Minibinder design against a zinc finger domain: which mutations help?

The target is a YgiT-type zinc finger domain from Bacillota.

Target sequence: MIKNSFTTHVVNYSNSVIIIKNVPCEECEQCGEIFYTDEVAEQLEKLVEAAKSLLQDISVIDYSKVA

Starting minibinder sequence: SSRLEELIEAIQDVVEQIGDPELEELARALMEADLSDPEEMKKRASALRKVAEKKLAESSGSRIRNLYRNLLQIIKVFARLLDRQE

Predicted complex (target, then binder):
Amino acid sequence: MIKNSFTTHVVNYSNSVIIIKNVPCEECEQCGEIFYTDEVAEQLEKLVEAAKSLLQDISVIDYSKVA
Amino acid sequence: SSRLEELIEAIQDVVEQIGDPELEELARALMEADLSDPEEMKKRASALRKVAEKKLAESSGSRIRNLYRNLLQIIKVFARLLDRQE
Repeated sequence: MIKNSFTTHVVNYSNSVIIIKNVPCEECEQCGEIFYTDEVAEQLEKLVEAAKSLLQDISVIDYSKVA
Repeated sequence: SSRLEELIEAIQDVVEQIGDPELEELARALMEADLSDPEEMKKRASALRKVAEKKLAESSGSRIRNLYRNLLQIIKVFARLLDRQE
């Protein structure tokens, strides 16, 4: 069975880290595997690229607050 | 909240996703550390890092290994921030 869940997505980029909290995902109840929908994956890519352009050592973004 | 607090929260989130009781205890200890005492924070973060490295080495499966790698990356940035506070 699949359930809706939330995860923290982390990207290591050069000497910086990008942390995106509260990312909606689907979780397999049997094995715990996490899946992003296409819409969420696209939004994650946009958030990561925006964070890279800010040239900060640490970026912490709350997914739930950017929608 | 401060960058240190944000990183501690992220550590707690990832540790909760892992679900390992030993890591949960160590993350709680880090959360309870005095933020004005960087030496205490460094010691507790190091303890967490060491256990996470051991469990990553023992783990199998791409999901759980990715969670451990994420945790270690956050701890690394946390330690760098502590060094800058000095």

Every structure and every effect on binding described here is a model's prediction, not the result of an experiment.

Q: The starting sequence is the first working design. Asn70, on the binder's helix 4, packs against the target's Val10, a strand residue. What does N70Y do, putting a large aromatic ring there?

A: The mutation is predicted to be deleterious, so the working design stays as it is. The model does not settle on a trustworthy placement for this candidate, so no new contacts can be described for Tyr70. A likely reason is size: tyrosine is much bulkier than asparagine and may not fit in the space beside Val10.

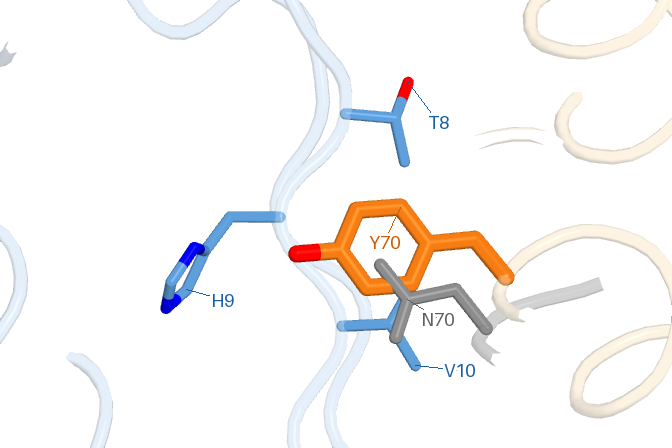
Close-up of N70Y, with the old side chain in gray, the new one in orange and the target's Thr8, His9 and Val10 in blue. Only one of the repeated predictions is pictured each time, with dashes for its possible hydrogen bonds; the discussion ignores those that don't recur across predictions.

Q: Two residues on helix 1 change together in the next candidate, E6H + A10Y. In the working design, Glu6 packs against the target's Val60 and Ala10 packs against its Ile19, both strand residues. How does the pair fare?

A: The pair is predicted to be deleterious, and the working design is kept. Again the modelled complex is too uncertain to show what His6 and Tyr10 would touch. Replacing the very small Ala10 with a large ring may cause crowding near Ile19, but the two mutations arrive together, so the loss cannot be pinned on either.

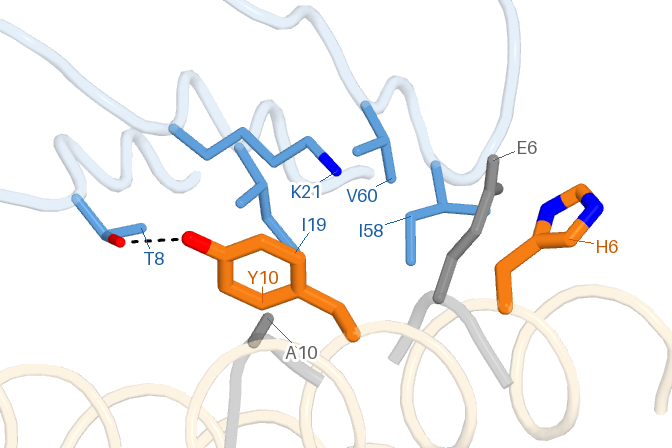
Close-up of E6H and A10Y, with the target's Thr8, Ile19, Lys21, Ile58 and Val60 drawn.

Q: What about N70L + R84H, both on helix 4? Asn70 still packs against Val10 of the target, while Arg84 forms a salt bridge with Asp57, in a target loop.

A: This combination is also predicted to be deleterious, and the working design does not change. No reliable arrangement emerges for Leu70 or His84. One plausible cost is at position 84, where histidine is shorter than arginine and often uncharged, so it is a weaker partner for Asp57. The leucine could be to blame as well; nothing here separates the two.

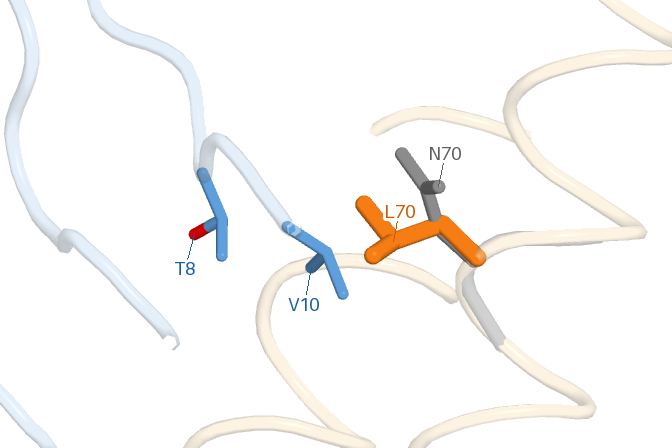
Close-up of N70L, laid onto the earlier design's pose, with the target's Thr8 and Val10 drawn.

Q: The next candidate carries D13Y + R80H. Asp13, on helix 1, has only slight contact with the target's Thr8 and Lys21. Arg80, on helix 4, hydrogen-bonds to the backbone of Asn15, in a target loop. Can both positions take a ring?

A: Together the mutations are predicted to be deleterious, so neither is carried forward. The model gives no dependable position for Tyr13 or His80. The change removes a negative charge near Lys21 and a long, charged side chain near Asn15, and either loss might matter. Their separate shares remain unknown.

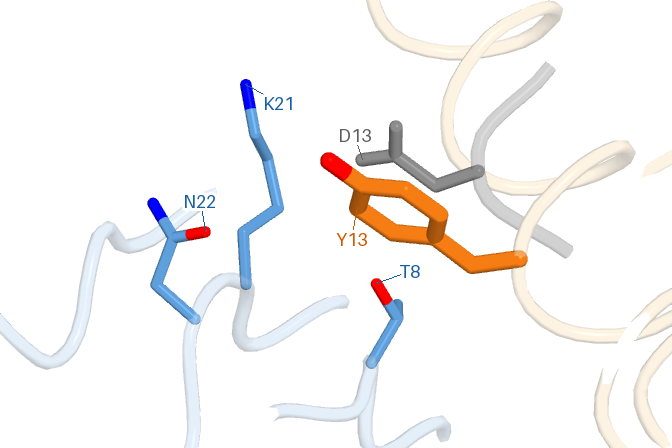
Close-up of D13Y, with the target's Thr8, Lys21 and Asn22 drawn.

Q: Position 70 comes up once more, this time with a much smaller change. N70D swaps the asparagine that packs on Val10 for an aspartate of nearly the same size. Does the added negative charge matter?

A: The mutation is predicted to be neutral, and the working design keeps its asparagine. Asp70 packs against Val10 just as Asn70 did. The similar shape of the two side chains probably explains the similar result, and the new charge seems to find nothing nearby that strongly favors or opposes it.

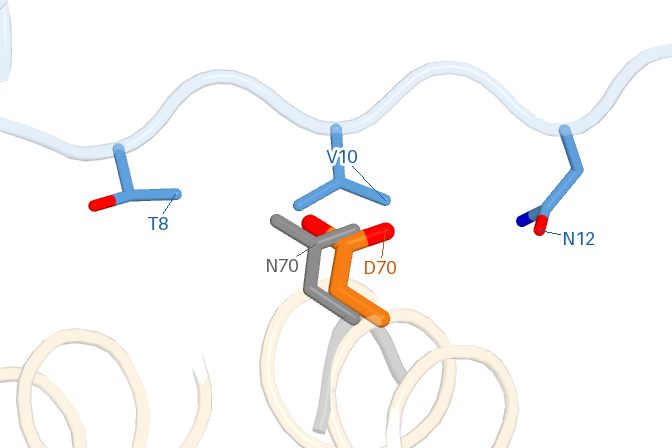
Close-up of N70D, with the target's Thr8, Val10 and Asn12 drawn.

Q: D13S + R63F pairs a helix 1 position with one on helix 4. Asp13 makes its slight contacts with Thr8 and Lys21. Arg63 hydrogen-bonds to the backbone of the target's Gly32 and packs against Glu33. What happens when both charges go?

A: The pair is predicted to make little difference, so the working design stands. Ser13 keeps a light touch on Thr8 but loses Lys21. Phe63 gives up the contacts with Gly32 and Glu33 and packs instead on Glu27 and Ile34. Perhaps the aromatic ring's contact with Ile34 makes up for the lost hydrogen bond, though two effects could also be cancelling out.

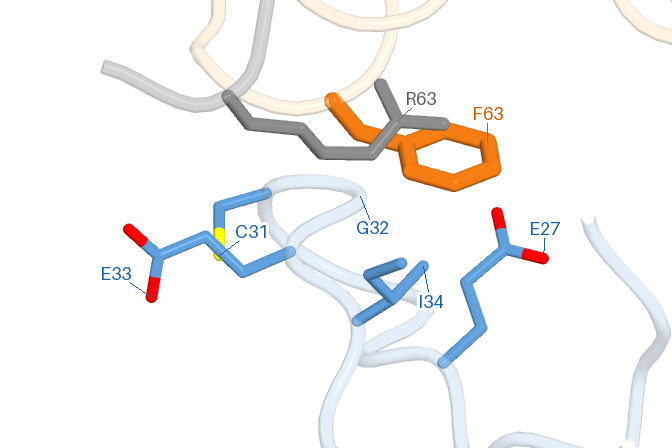
Close-up of R63F, with the target's Glu27, Cys31, Gly32, Glu33 and Ile34 drawn.

Q: On helix 1, Gln17 hydrogen-bonds to the target's Thr7, on a strand. Q17E keeps the length of the side chain but makes it negatively charged. Is the charge welcome?

A: It is predicted to be strongly beneficial, and the candidate with Glu17 becomes the working design. Glu17 keeps the hydrogen bond to Thr7, packs against that residue as well, and adds a hydrogen bond to the backbone of Thr8. Elsewhere, Gln73 gains a hydrogen bond to Asn12, while Leu7 loses its packing on Ile58. The likely reason is that a charged carboxylate can hydrogen-bond more strongly than the neutral amide it replaces.

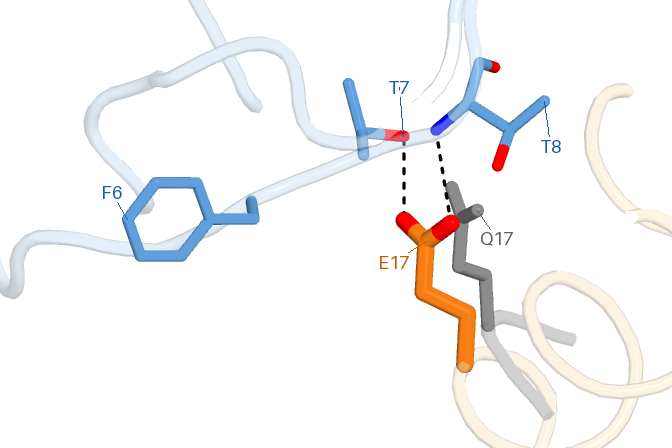
Close-up of Q17E, with the target's Phe6, Thr7 and Thr8 drawn.

Q: In this new working design, Arg80 on helix 4 only grazes the target's Asn15 and Asp57. Would R80Y, which brings an aromatic ring with a hydroxyl group, use the spot better?

A: The mutation is predicted to be deleterious, and Arg80 is retained. Tyr80 does form a hydrogen bond to Asp57, so the contact list alone looks like a gain and does not explain the result. It may be that the rigid ring sits less comfortably here than a flexible chain, or that losing a positive charge near Asp57 costs more than the hydrogen bond returns.

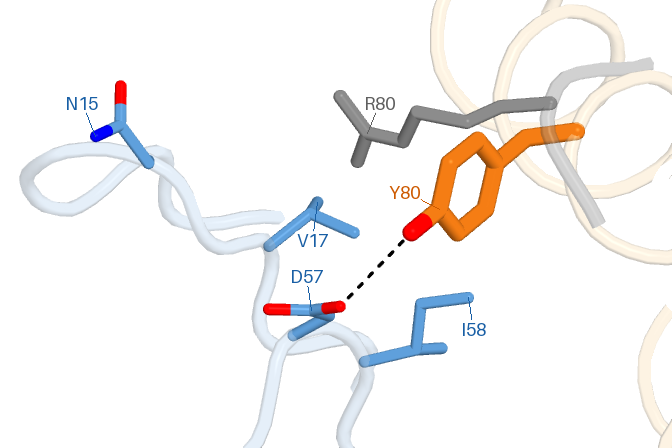
Close-up of R80Y, with the target's Asn15, Val17, Asp57 and Ile58 drawn.

Q: R3T + E17D shortens two side chains on helix 1. Arg3 hydrogen-bonds to the backbone of the target's Ile58, and Glu17 makes its hydrogen bonds to Thr7 and to the backbone of Thr8. Can shorter residues still do this work?

A: The two together are predicted to be deleterious, so the working design keeps Arg3 and Glu17. Thr3 has only a passing contact with Ile58, and Asp17 just brushes Phe6 and Thr7, with no hydrogen bond left. Reach is the probable problem, as both replacements are shorter than the originals. How much each contributes is not resolved.

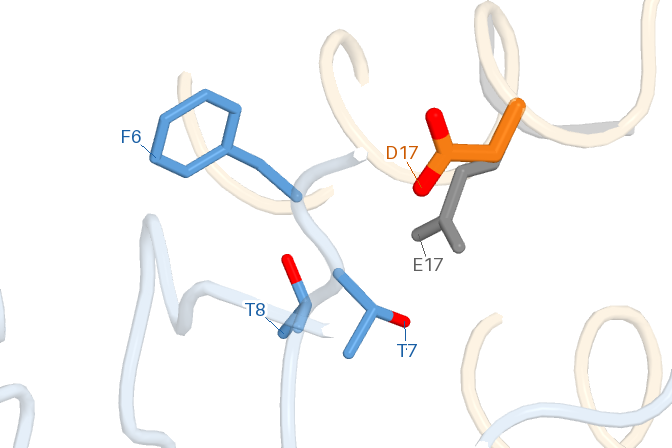
Close-up of E17D, with the target's Phe6, Thr7 and Thr8 drawn.

Q: R3M tests position 3 by itself. It replaces the arginine that hydrogen-bonds to the backbone of Ile58 with a long, uncharged, greasy side chain. Does Ile58 prefer that?

A: The mutation is predicted to be strongly beneficial, and Met3 joins Glu17 in the working design. Met3 packs directly against Ile58, while Leu81 on helix 4 gives up its own packing there. The gain probably comes from matching a nonpolar side chain to a nonpolar target residue, with enough length to reach it.

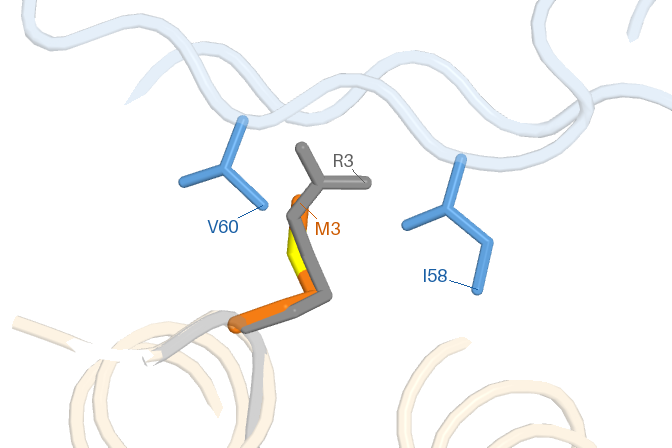
Close-up of R3M, with the target's Ile58 and Val60 drawn.

Q: Glu6, on helix 1, packs against the target's Val60. E6Q removes its charge and leaves its size almost untouched. Is the charge needed?

A: Apparently not: the mutation is predicted to be neutral, and the working design keeps Glu6. Gln6 packs on Val60 in the same way. Since Val60 is nonpolar, the contact likely depends on the body of the side chain more than on its charge.

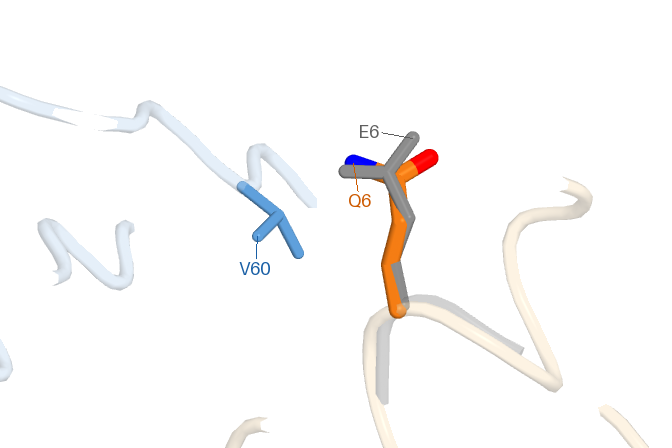
Close-up of E6Q, with the target's Val60 drawn.

Q: E9Q + E17K alters the charge at two helix 1 positions. Glu9 forms a salt bridge with the target's Lys21, and Glu17 holds Thr7 and the backbone of Thr8. What if the first becomes neutral and the second positive?

A: The pair is predicted to be strongly deleterious, and the working design is unchanged. Gln9 keeps only a faint contact with Lys21. Lys17 lets go of Thr7 and Thr8 and turns to new partners: hydrogen bonds to Ser5 and to the backbone of Phe6, and a salt bridge with Glu27. On the binder's far side, Ser62 loses a hydrogen bond to Glu33 and Arg63 its packing on Ile34. The new contacts evidently do not compensate, perhaps because the favorable charge facing Lys21 is gone, but the two mutations cannot be judged separately.

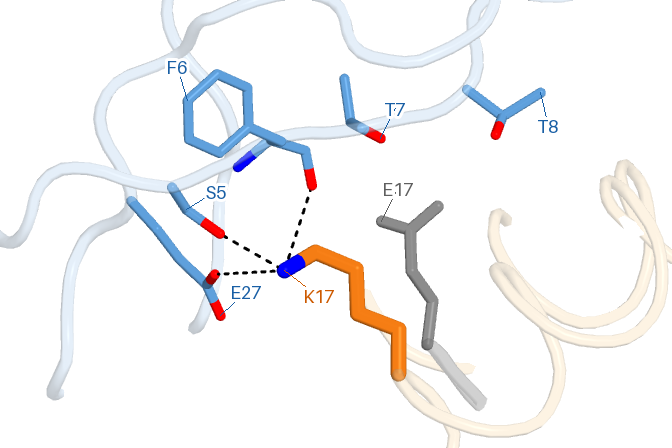
Close-up of E17K, with the target's Ser5, Phe6, Thr7, Thr8 and Glu27 drawn.

Q: Val14, on helix 1, packs against the target's Thr8. V14N offers a polar side chain instead. Thr8 has a hydroxyl group, so might a hydrogen bond serve better than packing?

A: The mutation is predicted to be strongly deleterious, and Val14 stays. Asn14 does hydrogen-bond to Thr8, and Leu7 and Gln73 pick up packing on Val60 and Val10. However, Met3 loses its packing on Ile58, and Glu17 loses both its packing on Thr7 and its hydrogen bond to the backbone of Thr8. A likely reading is that a polar side chain is a poor substitute for valine's nonpolar surface here.

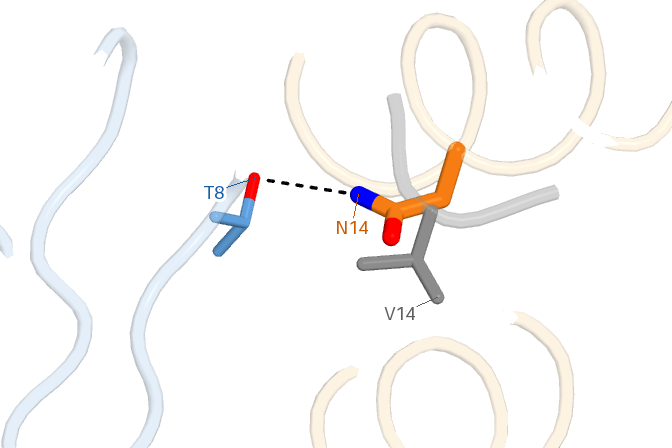
Close-up of V14N, with the target's Thr8 drawn.

Q: E9D keeps the negative charge at position 9 on helix 1 but shortens the side chain that forms a salt bridge with Lys21. Is the shorter acid enough?

A: The mutation is predicted to be neutral, and Glu9 remains in the working design. Asp9 has only light contact with Lys21, so the close salt bridge is lost without a visible penalty. Keeping a negative charge in the neighborhood of the lysine may be sufficient.

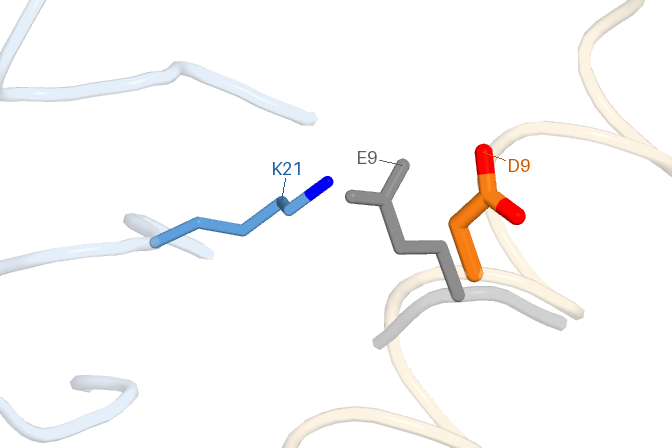
Close-up of E9D, with the target's Lys21 drawn.

Q: Q73T + V77A trims two neighboring positions on helix 4. Gln73 hydrogen-bonds to the target's Asn12 and packs on Asn12 and Val17, while Val77 packs on Val17 and Ile58. Does the interface suffer when both shrink?

A: No, the pair is predicted to be beneficial, and both mutations enter the working design. Thr73 packs on Val10 and Val17, and Ala77 still packs on Ile58. Gln73's hydrogen bond to Asn12 is gone, as is Arg63's to the backbone of Gly32. Smaller side chains may let the helix fit more snugly against this nonpolar patch, though which of the two matters more is unknown.

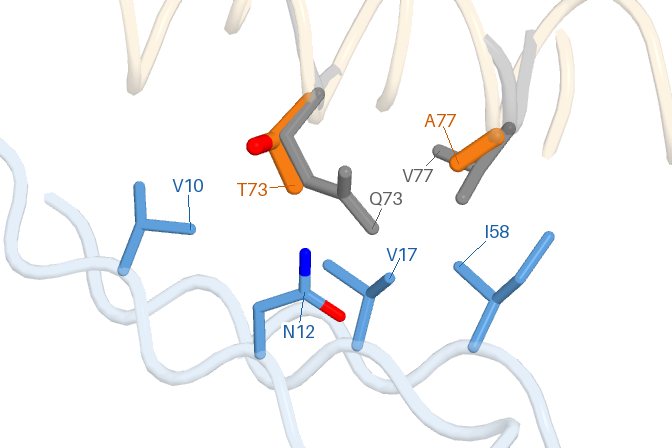
Close-up of Q73T and V77A, with the target's Val10, Asn12, Val17 and Ile58 drawn.

Q: Arg80, on helix 4, lightly touches the target's Asn15, Val17, Asp57 and Ile58. Does R80Q, which is shorter and uncharged, change anything?

A: The mutation is predicted to be neutral, so the working design keeps Arg80. Gln80 has no lasting contact with the target. Arginine's touches were already slight, which probably explains why so little is lost with them.

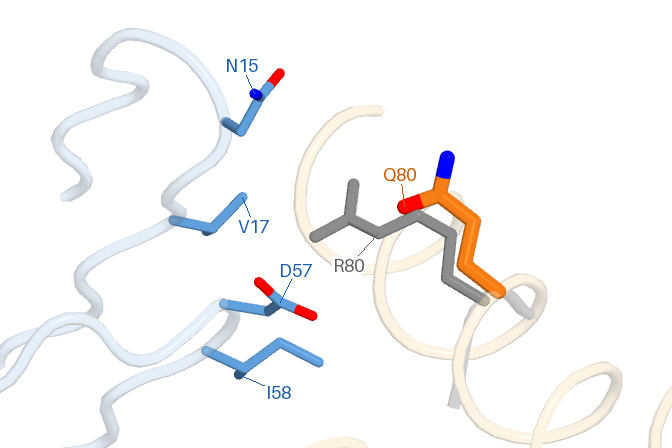
Close-up of R80Q, with the target's Asn15, Val17, Asp57 and Ile58 drawn.

The best design overall is therefore the starting sequence with Q17E + R3M + Q73T + V77A, predicted to be a far better binder than the start.

Final minibinder sequence: SSMLEELIEAIQDVVEEIGDPELEELARALMEADLSDPEEMKKRASALRKVAEKKLAESSGSRIRNLYRNLLTIIKAFARLLDRQE

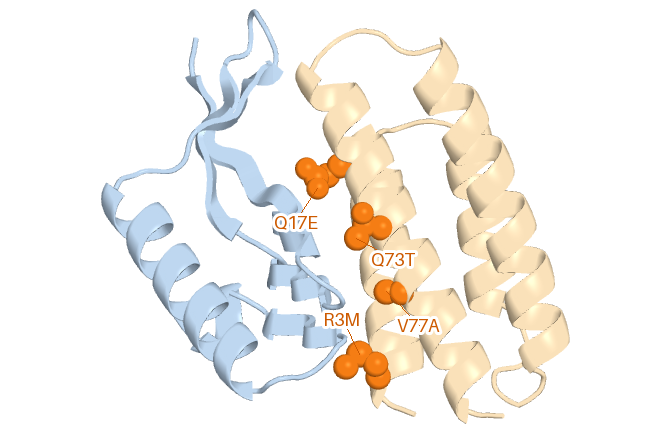
The whole final complex, with the target in pale blue, the binder in pale orange and the side chains that differ from the start as orange spheres.

What does this target want from a binder? The predictions favor a nonpolar helix 1 contact at two places. Position 3 does best with a long, greasy side chain such as methionine against Ile58, and position 14 needs valine, or probably something similarly nonpolar, against Thr8. Between them, position 6 tolerates either glutamate or glutamine against Val60.

Position 17 favors glutamate, which has both the charge and the length to hold Thr7 and the backbone of Thr8. Aspartate and lysine there both appear in losing pairs, so the case against them is suggestive, not settled. At position 9, an acid near Lys21 is a safe choice, and its exact length seems unimportant.

On helix 4, the predictions favor small side chains at 73 and 77, facing Val10, Val17 and Ile58, though these were tested only as a pair. Position 70 suits asparagine or aspartate beside Val10; tyrosine is unfavorable, and leucine is doubtful. Position 80 accepts arginine or glutamine but not tyrosine. Arg84, with its salt bridge to Asp57, is worth keeping, although its replacement was tried only alongside another mutation.

The main things to avoid are bulky rings where the helices lie close to the target, and polar replacements for nonpolar contacts. A new hydrogen bond is no guarantee of improvement: Tyr80 and Asn14 each gain one, and both candidates are predicted to be worse.